# Substitutions in a minibinder against desulfoferrodoxin

The target was desulfoferrodoxin from Selenomonadaceae.

Target sequence: MAKRFFICKESGDIVGLIHDGGGKLSCCGEDLKELKANTTDAAQEKHVPVATYDKAARKVTVVVGSVAHPMTPEHLISWIHLETKKGAQICHLTPEDKPEAVFFLAEGDEPVAVYEYCNLHGLWKAEL

Starting minibinder: GLREVDMTEVERVPKGMSAEELAARARAFLDEAIARFREENGYEVLDASVVVLPSEDDPGEWVIRIRARVLVPQ

Here is the predicted structure of the unmutated complex.
């Protein structure tokens, strides 16, 4: 099941649906804008997460871009989200962090997709 | 007109490199493919991704898999 994320243009709040009942979402008196993955056209676009799935270790490692992706308040990967068949995990990042995350899966779970959010270039996705 | 085409390419690499090296190799593979699609084939790249998966055939290898959705000129 594909995860859906939305942003409030006024506040910058980002909402992810836990359950999609088909309702209309609003914040601050306005409709929320749905974040569509991999749709930003940036000349230096190396924002696609590289997700490595080590099945024996039940581990997913995510690295965003080469070691050169900025991690400043003005340009950073602010969170990485793992969707699995049984759930989801999120890693919040600050400018003091590297743009990477490690997730461990429960027994019997399987990874489905990794998302990351760049505060300048939006949502990016890799499907496993 | 233009037609959307899904492209998939894989590269097998031995296990044993660091996680950093593996991610860099995966990124390089993706970048090389995108450049080839744009420069050699003349395609517009709409979407691309890369993942690293365990090989189903050889437990000593990783499979780096890229996927791209491209527009192909008529």
């Amino acid at each position: 099941m594909a995860k859906r994320f939305f942003i409030c243009k006024e506040s910058g709040d980002i909402v992810g649906l836990i359950h999609d009942g088909g309702g209309k979402l609003s914040c601050c008196g306005e409709d929320l804008k749905e974040l569509k993955a991999n749709t930003t056209d940036a000349a230096q676009e190396k924002h696609v997460p590289v997700a490595t799935y080590d099945k024996a270790a039940r581990k997913v490692t995510v690295v965003v871009g080469s070691v050169a992706h900025p991690m400043t308040p003005e340009h950073l990967i602010s969170w990485i989200h793992l969707e699995t068949k049984k759930g989801a995990q999120i890693c919040h990042l600050t400018p003091e962090d590297k743009p990477e995350a490690v997730f461990f899966l429960a027994e019997g779970d399987e990874p489905v997709a990794v998302y990351e959010y760049c505060n300048l270039h939006g949502l990016w996705k890799a499907e496993l | 007109g233009l037609r959307e085409v899904d492209m998939t390419e894989v590269e097998r690499v031995p296990k044993g490199m660091s996680a950093e090296e593996l991610a860099a190799r995966a990124r390089a593979f993706l970048d090389e493919a995108i450049a080839r699609f744009r420069e050699e084939n003349g395609y517009e790249v709409l979407d691309a991704s890369v993942v690293v998966l365990p090989s189903e055939d050889d437990p000593g290898e990783w499979v780096i898999r890229i996927r791209a959705r491209v527009l192909v000129p008529q």

Every structure here was computed, and every statement about binding is a prediction drawn from a modelled interface, not a measurement.

## Round 1: L30R

L30R versus the starting design, the first template: the predicted binding advantage went to the template. L30, in binder helix 1, had no steady target contact, and arginine only grazed target Q44, E45 and V48. Elsewhere, binder A23 and L53 gained packing on target V50 and Y53, while binder D47 lost its packing on target N38. These mixed changes did not clearly explain the result.

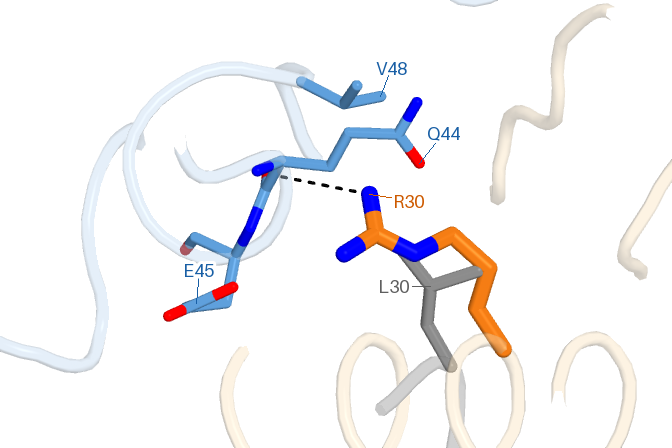
L30R, with the old side chain gray, the new one orange, and target Q44, E45 and V48 blue. In every panel, a dashed line is a polar contact in that particular model; only those that persist from model to model count as bonds in the text.

## Round 2: A23E

The A23E variant, modelled with the target, was seemingly a far weaker binder. A23 in binder helix 1 had rested against target V63, and with glutamate there was no reliable binding pose. A larger, charged side chain probably fitted poorly against this nonpolar spot.

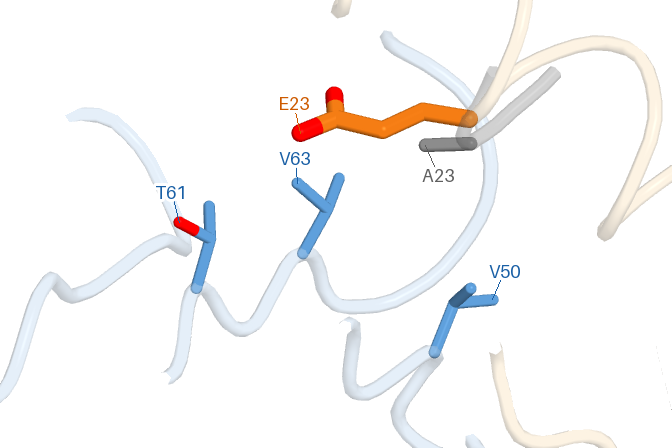
A23E laid onto the template's pose, beside target V50, T61 and V63.

## Round 3: R27K

Following R27K, the binder was predicted to bind far less tightly. R27 in binder helix 1 had packed against target K46 and hydrogen-bonded to the backbone of target V48. The lysine variant could not be placed with confidence, suggesting that positive charge alone did not replace arginine's flat, hydrogen-bonding guanidinium group.

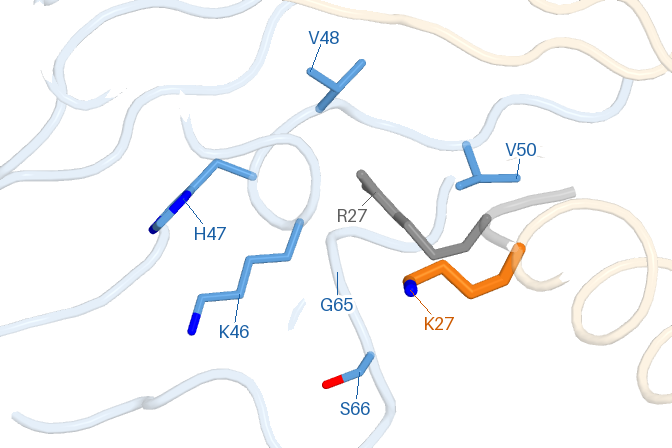
R27K among target K46, H47, V48, V50, G65 and S66.

## Round 4: A48H

A48H against the template: a large predicted advantage to the template. A48 in binder strand 2 had only brushed target N38 and V48, and histidine left the pose uncertain. There may have been too little room for a ring.

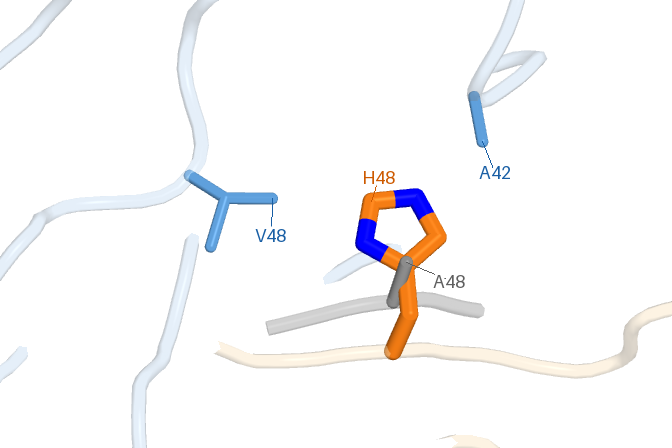
A48H near target A42 and V48.

## Round 5: L53M

Modelled in complex, the L53M variant appeared to bind much more weakly. L53 in binder strand 2 had lightly touched target Y53 and L128, whereas methionine gave no dependable pose. Such faint contacts did not explain so large an effect.

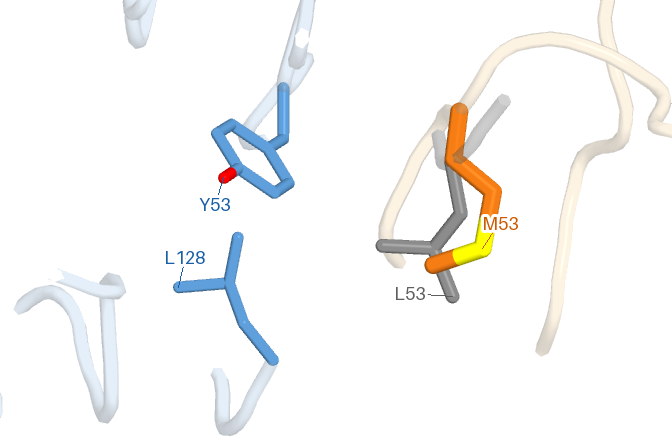
L53M beside target Y53 and L128.

## Round 6: S49W

After S49W, the binder was expected to hold the target more tightly, and this variant became the template. S49 in binder strand 2 had packed against target A126. Tryptophan kept that contact, extended onto target E127 and hydrogen-bonded to its backbone. The indole, a broad surface carrying an NH donor, plausibly suited this target strand. Binder A23 also gained packing on target V50, and binder I34 on target E45.

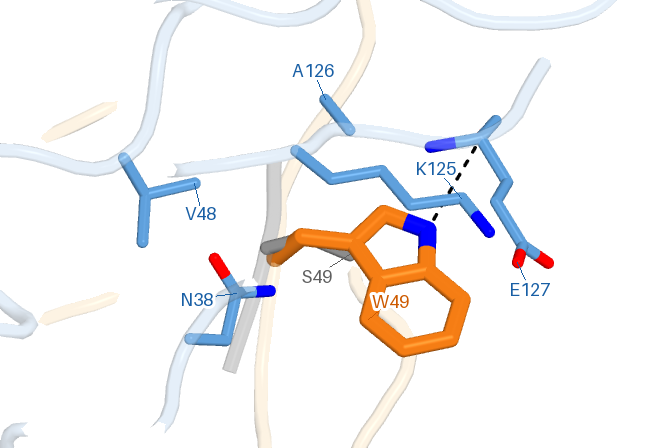
S49W with target N38, V48, K125, A126 and E127.

## Round 7: R27L

R27L versus the template: a tie in predicted binding, so arginine stayed. Binder R27 had hydrogen-bonded to the backbone of target E45 and V48 and leaned on K46. Leucine instead packed against target V48, V50, G65 and S66. The salt bridge from binder E20 to target K98 disappeared, as did binder I34's packing on target E45. New nonpolar contact may have offset these losses.

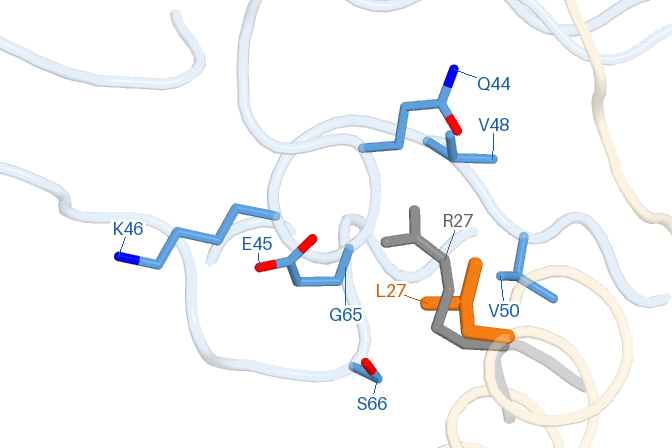
R27L among target E45, K46, V48, V50, G65 and S66.

## Round 8: A23D

In the model, the A23D variant looked like a far weaker binder. Binder A23 had now been sitting against target V50 and V63, and aspartate produced no trustworthy pose. As with glutamate, the likely cost was pressing a carboxylate against valines.

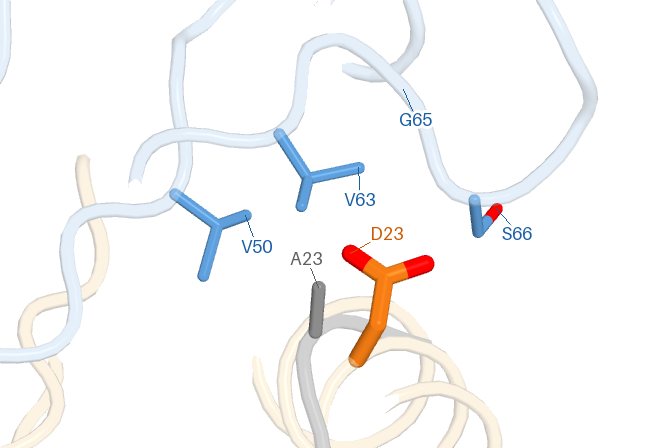
A23D laid onto the template's pose, near target V50, V63, G65 and S66.

## Round 9: V51T

Following V51T, the binder was predicted to bind less tightly. At this position in binder strand 2, both valine and threonine contacted target L128. Their shapes are similar, so the loss probably came from offering a hydroxyl in place of a methyl group to a hydrophobic neighbour.

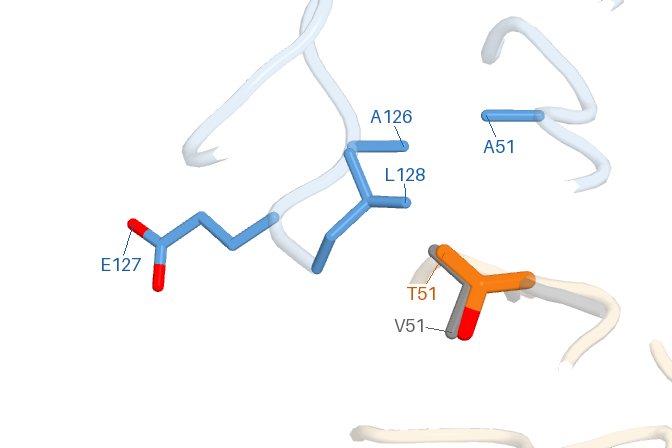
V51T with target A51, A126, E127 and L128.

## Round 10: R38Y

R38Y against the template: the prediction strongly favored the template. R38 in binder helix 1 had formed a salt bridge with target E45, and the tyrosine variant had no convincing pose. A neutral ring presumably could not replace that charge pairing.

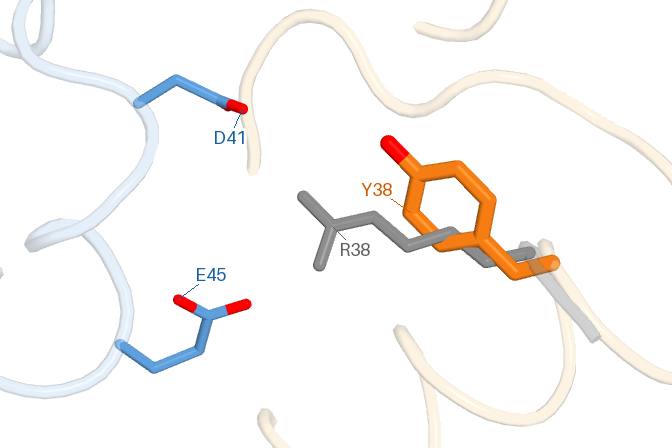
R38Y superimposed on the template's pose, near target D41 and E45.

## Round 11: L22F

The L22F variant, modelled with the target, seemed a much weaker binder. L22 in binder helix 1 had only skimmed target T52, and phenylalanine left the binder's placement uncertain. The contacts offered no clear reason.

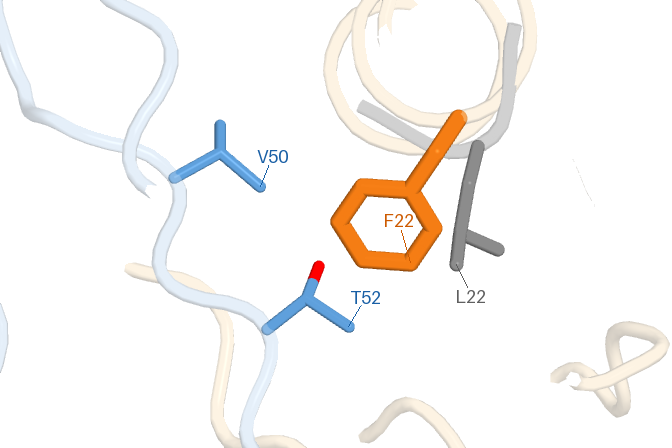
L22F laid onto the template's pose, beside target V50 and T52.

## Round 12: R27F

With R27F, binding was expected to be far looser. Binder R27 had bonded to the backbone of target E45 and V48 and packed against K46, but phenylalanine gave no reliable pose. Since leucine had tied on this same template, the ring's bulk or rigidity was a likelier cause than lost charge alone.

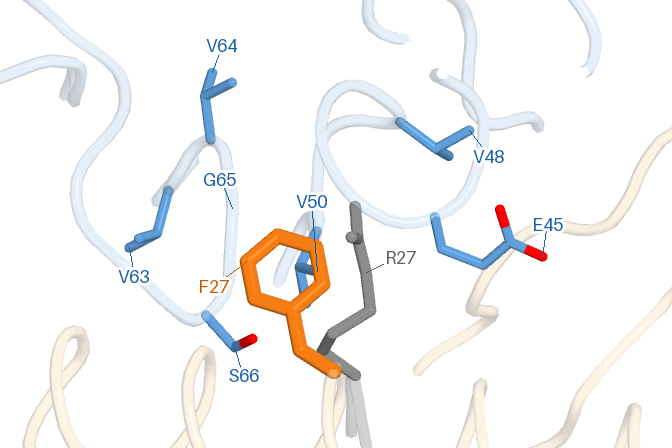
R27F overlaid on the template's pose, among target E45, V48, V50, V63 and G65.

## Round 13: D47N

D47N versus the template: predicted advantage to the template. D47 in binder strand 2 had hydrogen-bonded to target N38. Asparagine kept the bond and added packing there, while binder R27 lost its packing on target K46. That loss or the missing charge may have mattered, but the local contacts did not explain the decline.

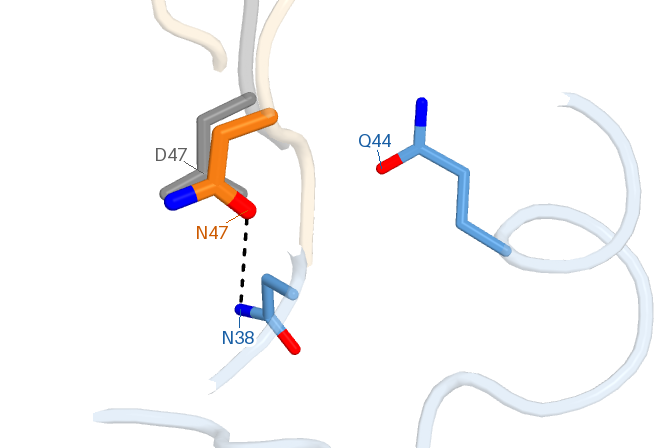
D47N beside target N38 and Q44.

## Round 14: D31R

Modelled in complex, the D31R variant was seemingly a far stronger binder, and it became the template, carrying S49W forward. D31 in binder helix 1 had scarcely reached target E45, whereas arginine packed against it. Replacing a negative charge with a positive one beside a glutamate probably turned repulsion into attraction, although no salt bridge was seen.

The neighbours shifted too. Binder R27 gained a hydrogen bond to the backbone of target V63 and stopped packing on K46. Binder L30 took over from I34 against target E45, and binder E20 lost its salt bridge with target K98.

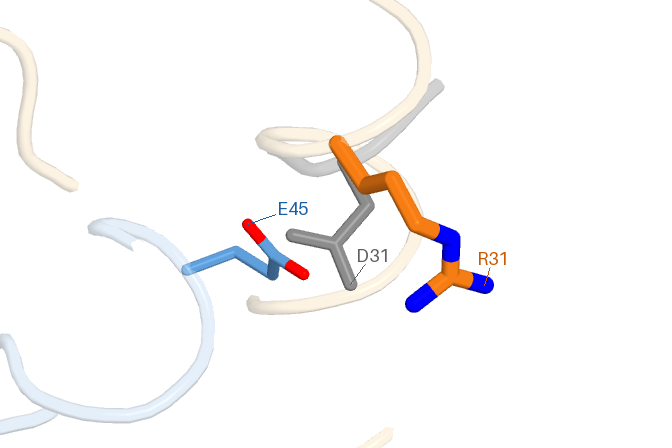
D31R beside target E45.

## Round 15: W62Y

After W62Y, the binder was predicted to hold the target less tightly. W62 in binder strand 3 had covered target T52 and D54, while tyrosine kept only T52. The smaller ring apparently could not span both.

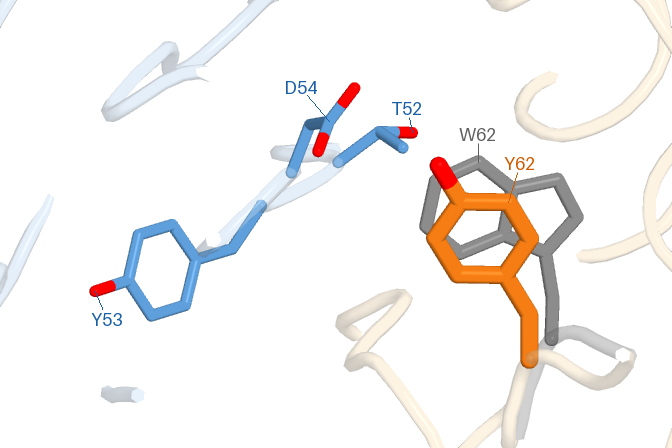
W62Y with target T52, Y53 and D54.

## Round 16: I34L

I34L against the template: a wide computed margin for the template. I34 in binder helix 1 had by now made only glancing contact with target Q44, yet its isomer leucine gave no dependable pose. The interface contacts did not account for this.

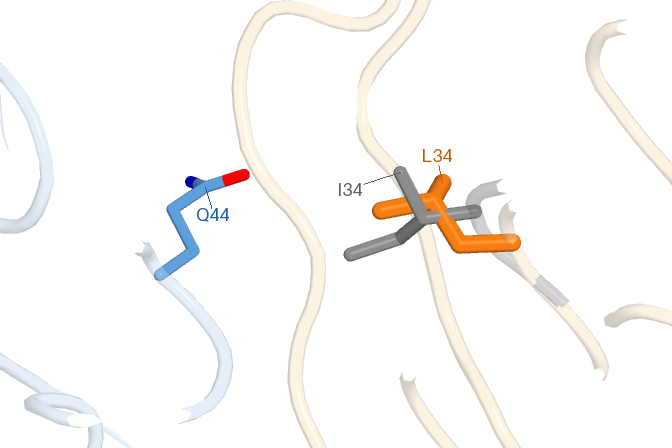
I34L laid onto the template's pose, near target Q44.

## Round 17: W49S

The W49S variant, modelled with the target, appeared a far weaker binder. Restoring serine kept the contact with target A126 but gave up both the packing and the backbone hydrogen bond at target E127. Binder R27 also lost its bond to the backbone of target V48. This reversal indicated that tryptophan still mattered with R31 present in the binder.

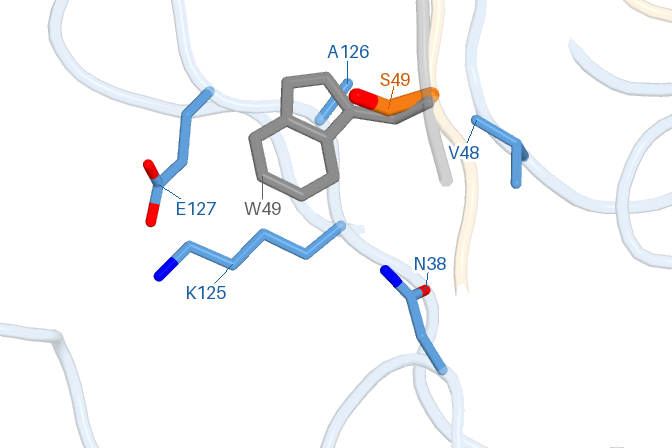
W49S with target N38, V48, K125, A126 and E127.

## Round 18: R27L

Following R27L, the binder was this time predicted to bind far less tightly. In this template, binder R27 hydrogen-bonded to the backbone of target E45, V48, V63 and G65 and packed against V50 and G65. Leucine yielded no reliable pose. The same substitution had tied in round 7, on a template that lacked only D31R. That change seemingly settled R27 into a richer hydrogen-bond network, which leucine could not make up for.

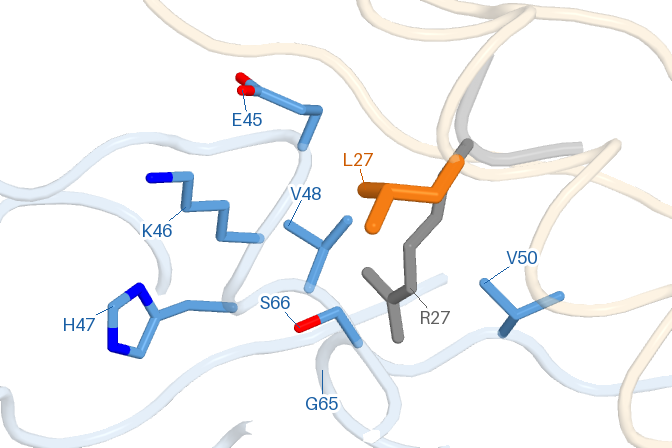
R27L laid onto the template's pose, among target E45, K46, V48, V50, G65 and S66.

## The final design: S49W/D31R

The best design carried S49W/D31R. It had a confidently modelled interface and was predicted to bind far better than the start.

Final sequence: GLREVDMTEVERVPKGMSAEELAARARAFLREAIARFREENGYEVLDAWVVVLPSEDDPGEWVIRIRARVLVPQ

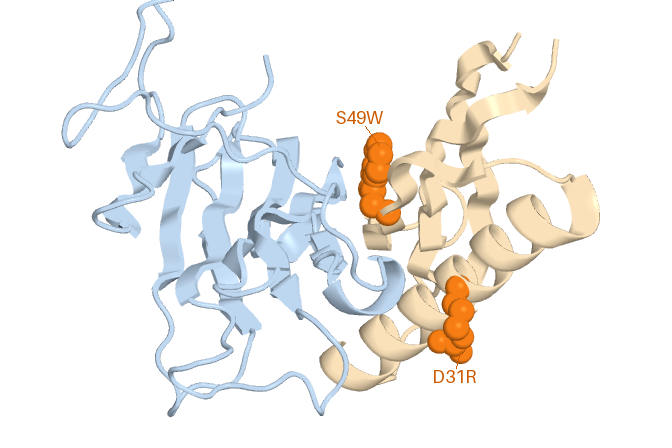
The final complex, with the target pale blue, the binder pale orange and the S49W/D31R side chains as orange spheres.

## What this target wants from a binder

Along binder strand 2, the predictions favored backbone pairing between V52 and target A51 and Y53, supported by well-matched side chains. These were tryptophan at 49 over target A126 and E127, nonpolar valine at 51 against target L128, and aspartate at 47 bonded to target N38. In strand 3, tryptophan at 62 was preferred to tyrosine for covering target T52 and D54.

On binder helix 1, they favored small, nonpolar alanine at 23 against target V50 and V63, arginine at 27 to bond with the target backbone, and arginine rather than aspartate at 31 beside target E45.

The predictions argued against acidic residues at binder position 23, arginine at 30, threonine at 51, serine at 49, and the rings tried at 22, 27, 38 and 48. Even the conservative R27K, I34L and L53M were strongly disfavored, and leucine at 27 was tolerated only before arginine arrived at 31.